The binder covers a mixed surface on a DUF4031 domain-containing protein from Actinomycetota: strands bearing aromatic side chains, flanked by helices rich in arginine.

Target sequence: MTILIDEARWWFDGRKWCHMVSDVSYDELIAFADGLGIPRRGFQGDHYDIPQEYRPDMIAAGAVEVESRELLRRLRGAGLRLSPTERRARTAAAAKNDPD

Starting binder, a 94-residue miniprotein: SKARAEEIARKLRAKIVAAYPGADSDDEANKLDIEVSVEEVETFDSSEPQPGLLIQVDLPAYGILLDLEILEETAGRQSVDEIVDFVFEQVRAQ

Predicted structure:
């Protein structure tokens, strides 16, 4: 298992945010996040956007801190990087096929 | 609106290309990729979908990855330029 998390640098909606990815699979990432109580709506197709206040819990559970460039490099190297268009298409397809 | 979303994307691209050398590259691995769309969006703290803007900015060569869901009640109170400046500030923060 290799879950990667970067620094919380950007500001939105009253809080700072960072990114969390897996360099193994989306299933690994989703299971990691679900087990720690992160809402699935935080999933952006190939990564999670994580509020700063949750960051310590992710690291305590095994997420490895890396620089943002390294995070994206590893995501691409694993073949898991998606473009904005691809991420949006996956979200739209999931909504149409969602049994909920 | 769609026209507003397109104007945001155009102005944001212009600002980023001006500030980040190589952002106008055709290289798929390094190119600037911006999408602004009118969507039903959810916030982190709520699963209730509401009208809004989804703003996505990718510039991998600079480690930039941004997905912002801005509720229409917020976006409707701001000009295009105010939204563009806010998003650009978050791009620069990364």
């Amino acid at each position: 298992m290799t879950i990667l998390i970067d620094e919380a640098r950007w500001w939105f909606d009253g809080r700072k945010w960072c990114h969390m990815v897996s360099d193994v699979s989306y299933d690994e990432l989703i299971a990691f996040a679900d087990g720690l109580g992160i809402p699935r709506r935080g999933f952006q197709g190939d990564h999670y956007d994580i509020p700063q206040e949750y960051r310590p819990d992710m690291i305590a559970a095994g997420a490895v801190e890396v620089e943002s460039r390294e995070l994206l490099r590893r995501l691409r190297g694993a073949g898991l990087r998606l473009s904005p268009t691809e991420r949006r298409a996956r979200t739209a397809a999931a909504a149409k096929n969602d049994p909920d | 609106s769609k026209a507003r979303a397109e104007e945001i994307a155009r102005k944001l691209r212009a600002k980023i290309v001006a500030a980040y050398p190589g952002a106008d590259s055709d290289d798929e691995a390094n190119k600037l990729d911006i999408e602004v769309s009118v969507e039903e969006v959810e916030t982190f703290d709520s699963s209730e979908p509401q009208p809004g803007l989804l703003i996505q900015v990718d510039l991998p060569a600079y480690g930039i990855l941004l997905d912002l869901e801005i509720l229409e009640e917020t976006a409707g109170r701001q000009s295009v330029d105010e939204i563009v400046d806010f998003v650009f500030e978050q791009v620069r923060a990364q």

Every structure and binding outcome described here comes from computational prediction, not measurement. Each candidate mutates the current lead, which is initially the starting binder.

## Candidate 1

Problem: In binder strand 3, Glu69 grazes target Phe12 and Gln44, while Ile70 rests against Phe12. What follows from Glu69 to Leu and Ile70 to Ser?

Solution: The pair is expected to hurt badly, and no reliable complex emerges. Serine may leave the aromatic ring uncovered, though either mutation could be responsible.

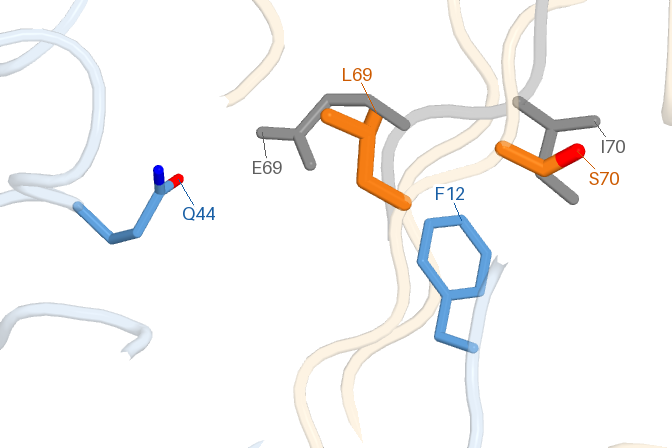
Glu69 to Leu and Ile70 to Ser, with old side chains gray, new ones orange, and target Phe12 and Gln44 blue. Throughout, dashed lines are the polar contacts of just the one model drawn; the text goes by what most predictions agree on, which may be fewer bonds.

## Candidate 2

Problem: Binder Ser37 (strand 1) brushes target Arg88. Binder Asp67 (strand 3) touches target Gln44 and forms a salt bridge with Arg87, close to Asp49. How do Ser37 to Tyr and Asp67 to Leu fare?

Solution: They are expected to hurt greatly, leaving the binder's placement uncertain. Leucine cannot pair with arginine's charge, and tyrosine may crowd the interface.

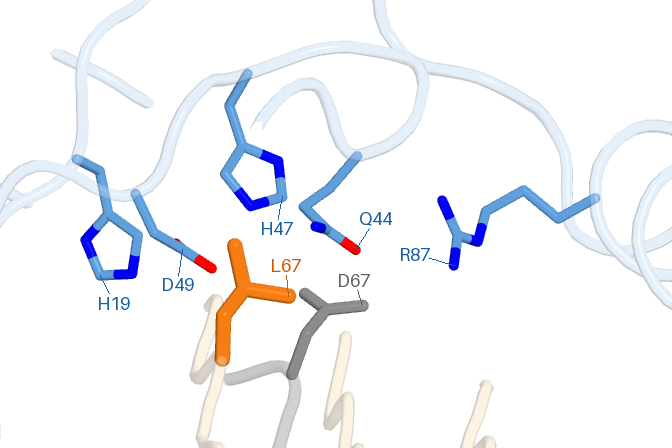
Asp67 to Leu near target Gln44, Asp49 and Arg87.

## Candidate 3

Problem: Binder Glu35 (strand 1) touches target Pro84, hydrogen-bonds to Thr85 and pairs with Arg88. Binder Leu66 (strand 3) lies against target Trp10. What about Glu35 to Arg with Leu66 to Gly?

Solution: This is expected to hurt, and the binder finds no dependable position. Charge repulsion and lost hydrophobic packing are both plausible causes.

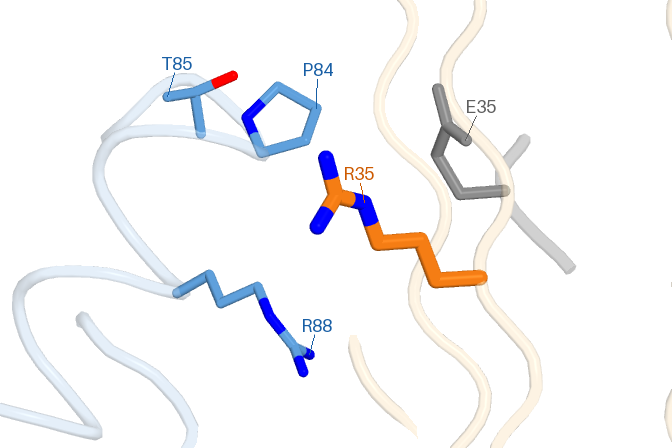
Glu35 to Arg beside target Pro84, Thr85 and Arg88.

## Candidate 4

Problem: Binder Val41 (strand 1) has no steady partner, and loop residue Ser47 lies against target Arg41. What do Val41 to Arg and Ser47 to Pro do?

Solution: Together they are expected to help, and this becomes the current lead. The binder's new Arg41 hydrogen-bonds to target Gln44, while its Pro47 and Glu42 contact target Arg41. Arginine's reach and a stiffer loop may both contribute.

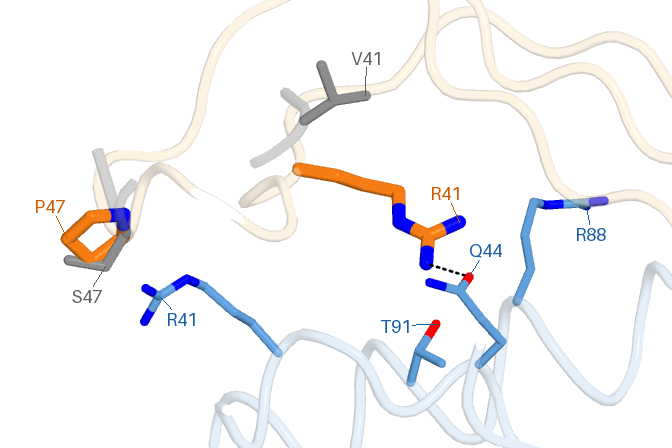
Val41 to Arg and Ser47 to Pro, with target Arg41 and Gln44.

## Candidate 5

Problem: Binder loop residue Glu42 touches target Arg41, Gln56 (strand 2) hydrogen-bonds to target Arg88 and the Pro84 backbone, and Glu69 skims target Phe12 and Gln44. How do Glu42 to Pro, Gln56 to Lys and Glu69 to Phe compare?

Solution: The trio is expected to help and is carried forward. Pro42 keeps the contact with target Arg41, Lys56 lies along target Pro84 and Arg88 despite nearby Arg87, and Phe69 only grazes target Phe12. Binder Arg41 trades target Gln44 for Thr91. Proline may steady the loop, but no single mutation can be credited.

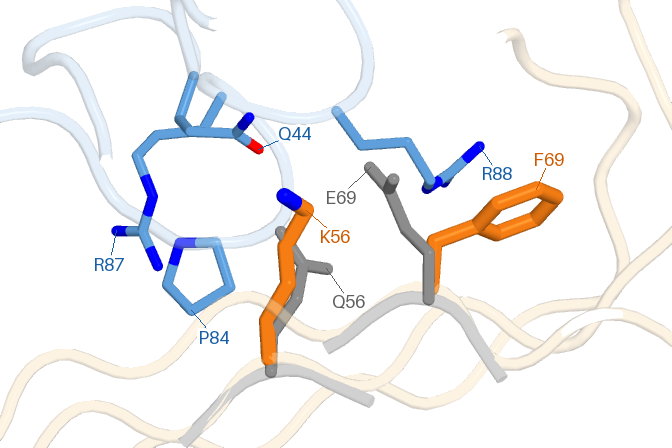
Gln56 to Lys and Glu69 to Phe, with target Gln44, Pro84, Arg87 and Arg88.

## Candidate 6

Problem: Binder Arg41 hydrogen-bonds to target Thr91, and binder Pro47 leans on target Arg41. What comes of Arg41 to Ile and Pro47 to Ser?

Solution: These mutations are expected to hurt. Ile41 scarcely reaches target Thr91 and Ala95, and Ser47 only brushes target Arg41. The lost hydrogen bond and looser loop packing could each matter.

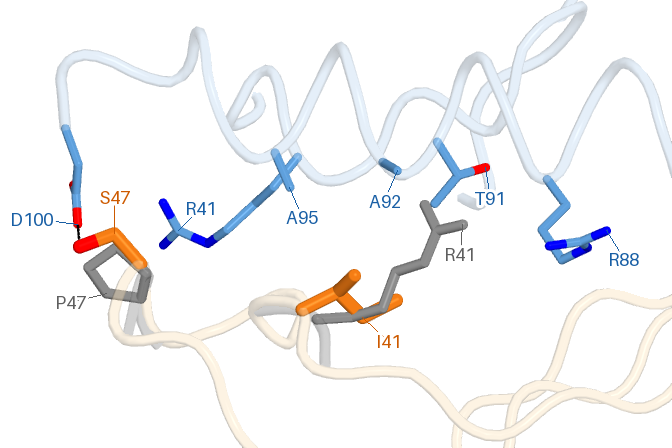
Binder Arg41 to Ile and Pro47 to Ser, with target Arg41, Thr91 and Ala95.

## Candidate 7

Problem: Binder Lys56 lies along target Pro84 and Arg88, and loop residue Ala61 skims target Arg69. What is the effect of Lys56 to Trp and Ala61 to Glu?

Solution: The combination is expected to hurt. Trp56 contacts target Arg81, Ser83 and Pro84, and Glu61 forms a salt bridge with target Arg69. However, binder Asp33, Glu35 and Glu39 lose packing against target Pro84 or Arg88, suggesting that the bulky ring displaces strand 1.

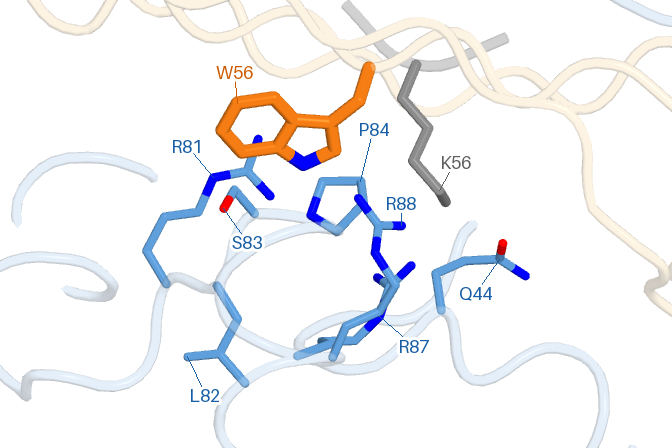
Lys56 to Trp among target Arg81, Ser83, Pro84 and Arg88.

## Candidate 8

Problem: Binder Glu35 pairs with target Arg88, Asp58 (strand 2) with target Arg81 and Arg87, and Asp67 with target Arg87. What happens with Glu35 to Gly, Asp58 to Ala and Asp67 to Arg?

Solution: The set is expected to hurt severely, with no convincing bound arrangement. Removing three acids and adding a positive charge probably spoils the match to these arginines.

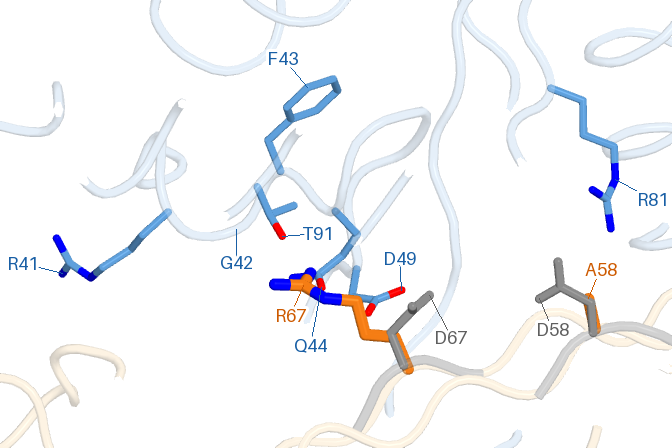
Asp67 to Arg and Asp58 to Ala overlaid on the current lead's pose, with target Gln44, Asp49 and Arg81.

## Candidate 9

Problem: Binder loop residue Phe44 nestles among target Trp17, Ile38, Pro39, Gly42, Pro51 and Tyr54. Binder Leu68 (strand 3) covers target Trp10 and Phe12. How do Phe44 to Tyr and Leu68 to Arg fare?

Solution: They are expected to hurt sharply, and the complex cannot be modelled with confidence. Both put polar groups in hydrophobic surroundings, where shedding water is likely costly.

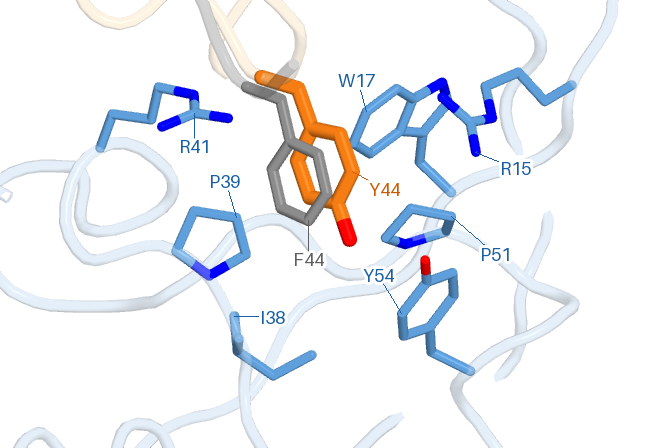
Phe44 to Tyr among target Trp17, Ile38, Pro39, Pro51 and Tyr54.

## Candidate 10

Problem: Binder Phe44 occupies that same pocket, while Ala93 (helix 3) lightly touches target Arg9 and Trp10. What about Phe44 to Ile and Ala93 to Leu?

Solution: This pair is also expected to hurt badly, leaving no trustworthy pose. Branched isoleucine may fit poorly where a flat ring sat, although the larger Leu93 could also interfere.

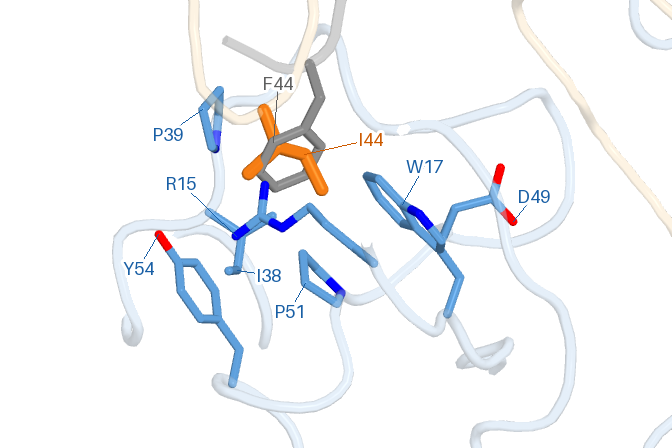
Phe44 to Ile with target Trp17, Pro39, Pro51 and Tyr54.

## Candidate 11

Problem: With binder Arg41 bonded to target Thr91 and binder Pro47 against target Arg41, what do Arg41 to Leu and Pro47 to Ala do?

Solution: The exchange is expected to hurt. Leu41 still touches target Thr91 but has no side-chain hydrogen bond, and Ala47 hardly meets target Arg41. Hydrophobic contact alone seems not to replace what arginine and proline provide together.

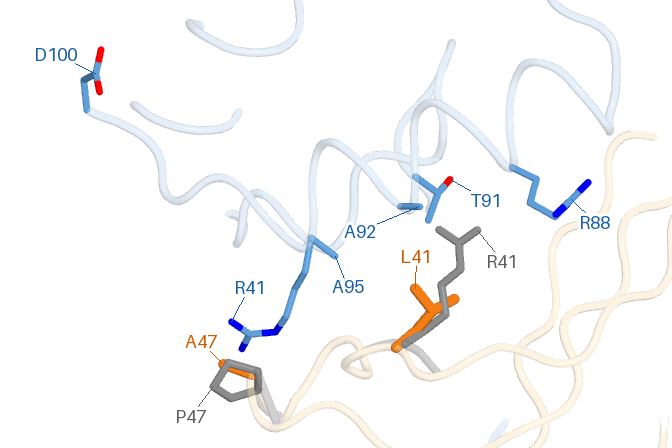
Binder Arg41 to Leu and Pro47 to Ala, with target Arg41 and Thr91.

## Candidate 12

Problem: Binder Arg41 bonds to target Thr91, and binder Lys56 contacts target Pro84 and Arg88 near the like-charged Arg87. What follows from Arg41 to Glu and Lys56 to Gly?

Solution: Even beside a positive helix, removing these positive residues is expected to hurt. Glu41 just skims target Thr91 and Ala92, as Gly56 does target Pro84 and Arg87. Lost contact, or glycine's flexibility within a strand, may outweigh any electrostatic gain.

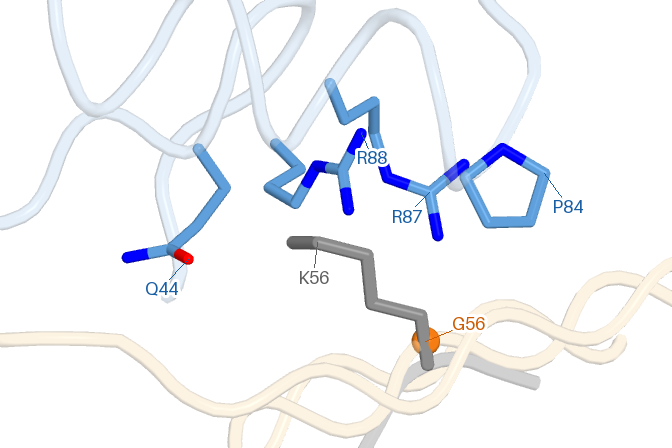
Lys56 to Gly near target Pro84, Arg87 and Arg88.

## Candidate 13

Problem: Ser1, at the binder's terminus, has no lasting target contact, and Ser37 brushes target Arg88. How do Ser1 to Gly and Ser37 to Ala fare?

Solution: They are expected to help, and both join the current lead. Ala37 settles against target Arg88, while Gly1 still lacks a partner. A methyl group may suit arginine's hydrocarbon stem, though the two mutations are not tested separately.

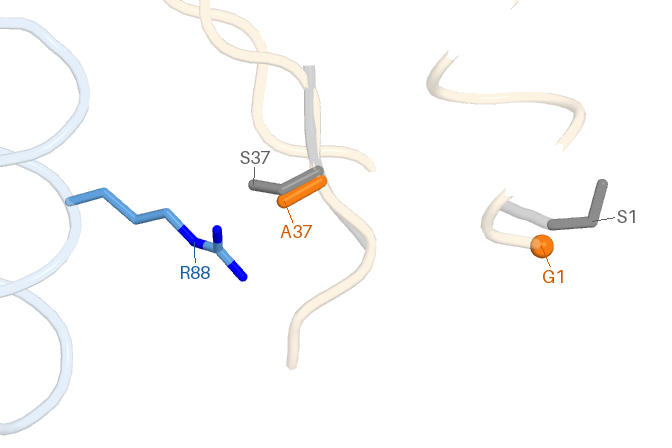
Ser37 to Ala and Ser1 to Gly, with target Arg88.

## Candidate 14

Problem: Binder Asp58 bridges target Arg81 and Arg87 and touches Pro84. Binder loop residue Pro60 grazes target Arg69 and Leu72. What comes of Asp58 to Leu and Pro60 to Ile?

Solution: These are expected to hurt greatly, with no clear binding position. Leucine forfeits two salt bridges, a likely cause, and losing proline may also reshape the loop.

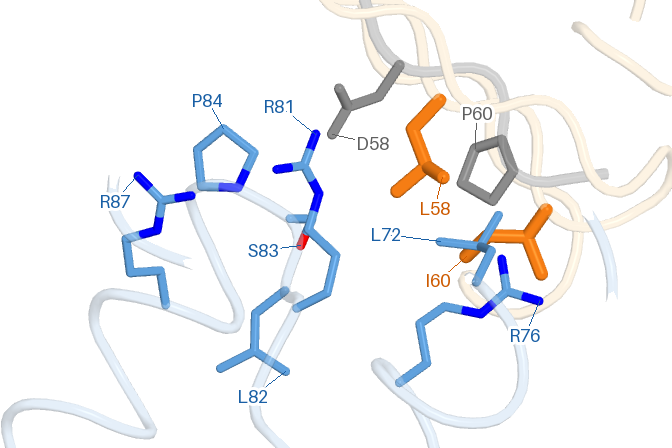
Asp58 to Leu and Pro60 to Ile, with target Leu72, Arg81, Pro84 and Arg87.

## Candidate 15

Problem: Binder Ile64 (strand 3) skims target Leu72. In binder helix 3, Gln90 touches target Trp11 and hydrogen-bonds to its backbone, and Ala93 now rests on target Trp10. What about Ile64 to Tyr, Gln90 to Arg and Ala93 to Tyr?

Solution: Together they are expected to hurt severely, and the binder's position becomes doubtful. Three larger side chains may overcrowd the interface.

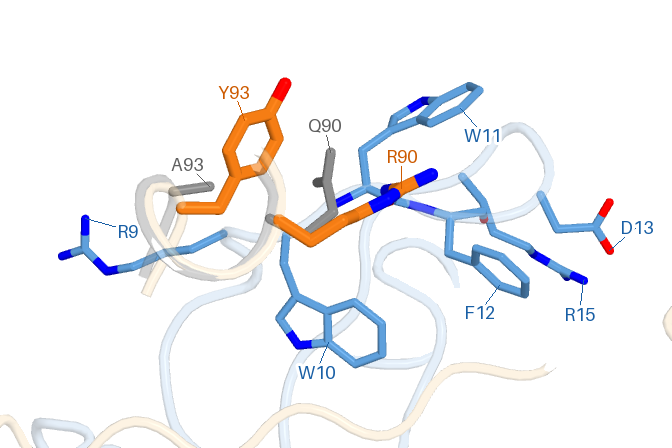
Ala93 to Tyr and Gln90 to Arg overlaid on the current lead's pose, with target Arg9, Trp10 and Trp11.

## Candidate 16

Problem: In the binder's loop, Thr43 makes a backbone hydrogen bond with target Arg41, which Pro47 also touches. What is the effect of Thr43 to Gly and Pro47 to Ser?

Solution: This is expected to hurt badly, and no reliable complex results. Earlier designs dock with Ser47, so glycine plausibly adds to the damage by making the loop too flexible.

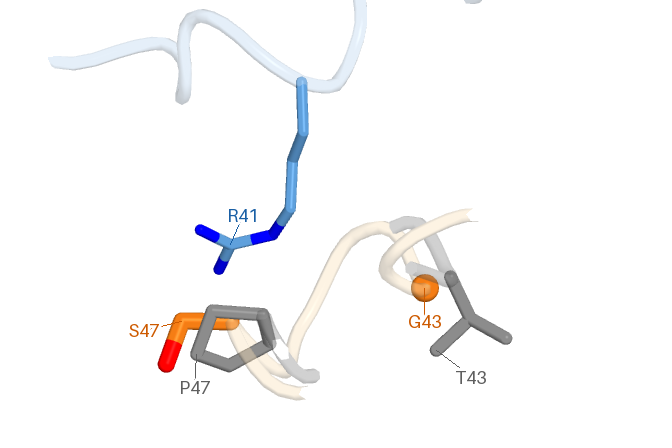
Thr43 to Gly and Pro47 to Ser beside target Arg41.

## Candidate 17

Problem: Binder Lys56 lies against target Pro84, Arg87 and Arg88, and loop residue Tyr62 brushes target Arg69. How do Lys56 to Ala and Tyr62 to His compare?

Solution: They are expected to make little difference, so the current lead stays. Ala56 retains only target Pro84, and His62 still brushes target Arg69. Lysine seems dispensable, perhaps because charge repulsion offsets its extra packing.

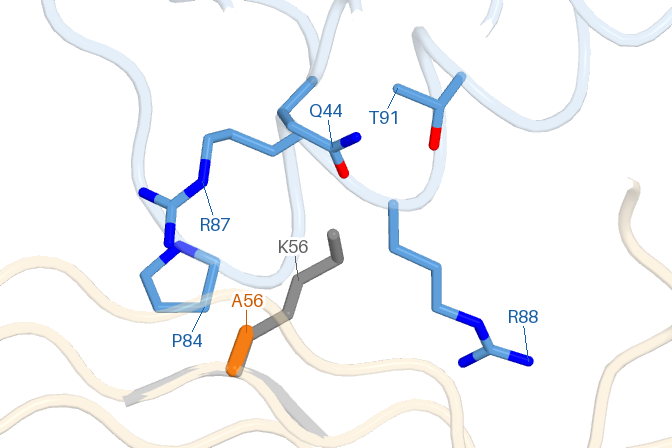
Lys56 to Ala near target Pro84, Arg87 and Arg88.

## Candidate 18

Problem: Binder loop residue Gly63 grazes target Ser68, Arg69 and Leu72. Binder Asp67 touches target Gln44 and pairs with Arg87. What do Gly63 to Phe and Asp67 to Trp do?

Solution: The two rings are expected to hurt sharply, leaving no credible pose. Crowding, a strained turn or the missing salt bridge could each explain it.

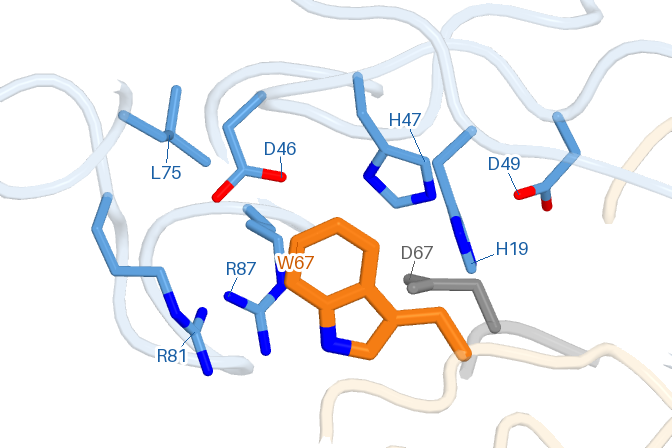
Asp67 to Trp among target His19, His47, Asp49 and Arg87.

## Candidate 19

Problem: Binder Pro47 leans on target Arg41. In binder helix 3, Phe86 covers target Trp11 and Phe12, and Gln90 touches and hydrogen-bonds to Trp11. What follows from Pro47 to Arg, Phe86 to Leu and Gln90 to Ser?

Solution: On balance, they are expected to hurt. Arg47 gains a salt bridge to target Asp100 but approaches the like-charged target Arg41. Leu86 keeps target Phe12 and Ser90 keeps the hydrogen bond, yet neither packs against target Trp11. A bridge to the chain's end probably cannot repay these costs.

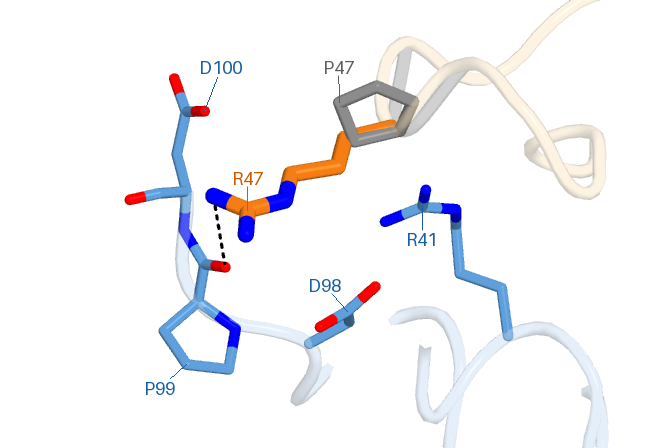
Pro47 to Arg with target Arg41, Pro99 and Asp100.

## The resulting design

Candidate 13 is the best overall. It carries Ser1 to Gly, Ser37 to Ala, Val41 to Arg, Glu42 to Pro, Ser47 to Pro, Gln56 to Lys and Glu69 to Phe. Together these are expected to help greatly relative to the start, and the interface is predicted with confidence.

Final sequence: GKARAEEIARKLRAKIVAAYPGADSDDEANKLDIEVAVEERPTFDSPEPQPGLLIKVDLPAYGILLDLFILEETAGRQSVDEIVDFVFEQVRAQ

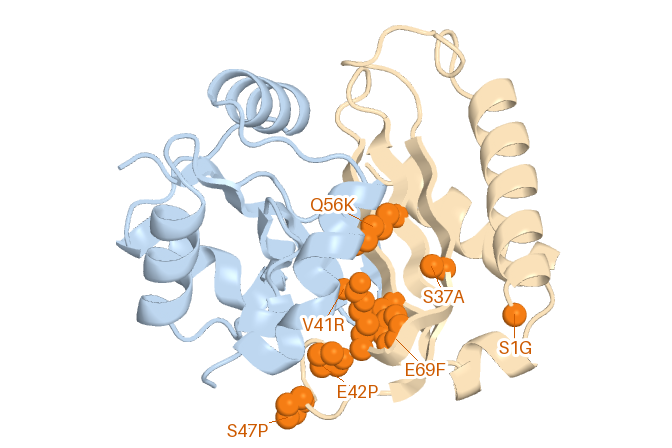
The final complex, with the target pale blue, the binder pale orange and the mutated side chains as orange spheres.

The predictions favor acids facing the target's arginines: binder Glu35 and Glu39 at target Arg88, Asp58 at target Arg81 and Arg87, and Asp67 at target Arg87. They also favor hydrophobic cover, with binder Phe44 in the pocket around target Trp17 and Tyr54, and binder Leu66, Leu68, Ile70 and Phe86 over target Trp10, Trp11 and Phe12. Binder Gln90 adds packing and a hydrogen bond there.

Around this core, the favored binder has a small Ala37, a long, hydrogen-bonding Arg41, and a presumably firm loop containing Pro42, Thr43 and Pro47. Its position 56 appears to accept lysine or alanine. Because the mutations come in groups, these individual preferences remain inferences. The predictions argue against removing the paired acids, putting polar groups into the aromatic patches, introducing glycine at contact positions, and adding bulky rings where they could displace neighboring contacts.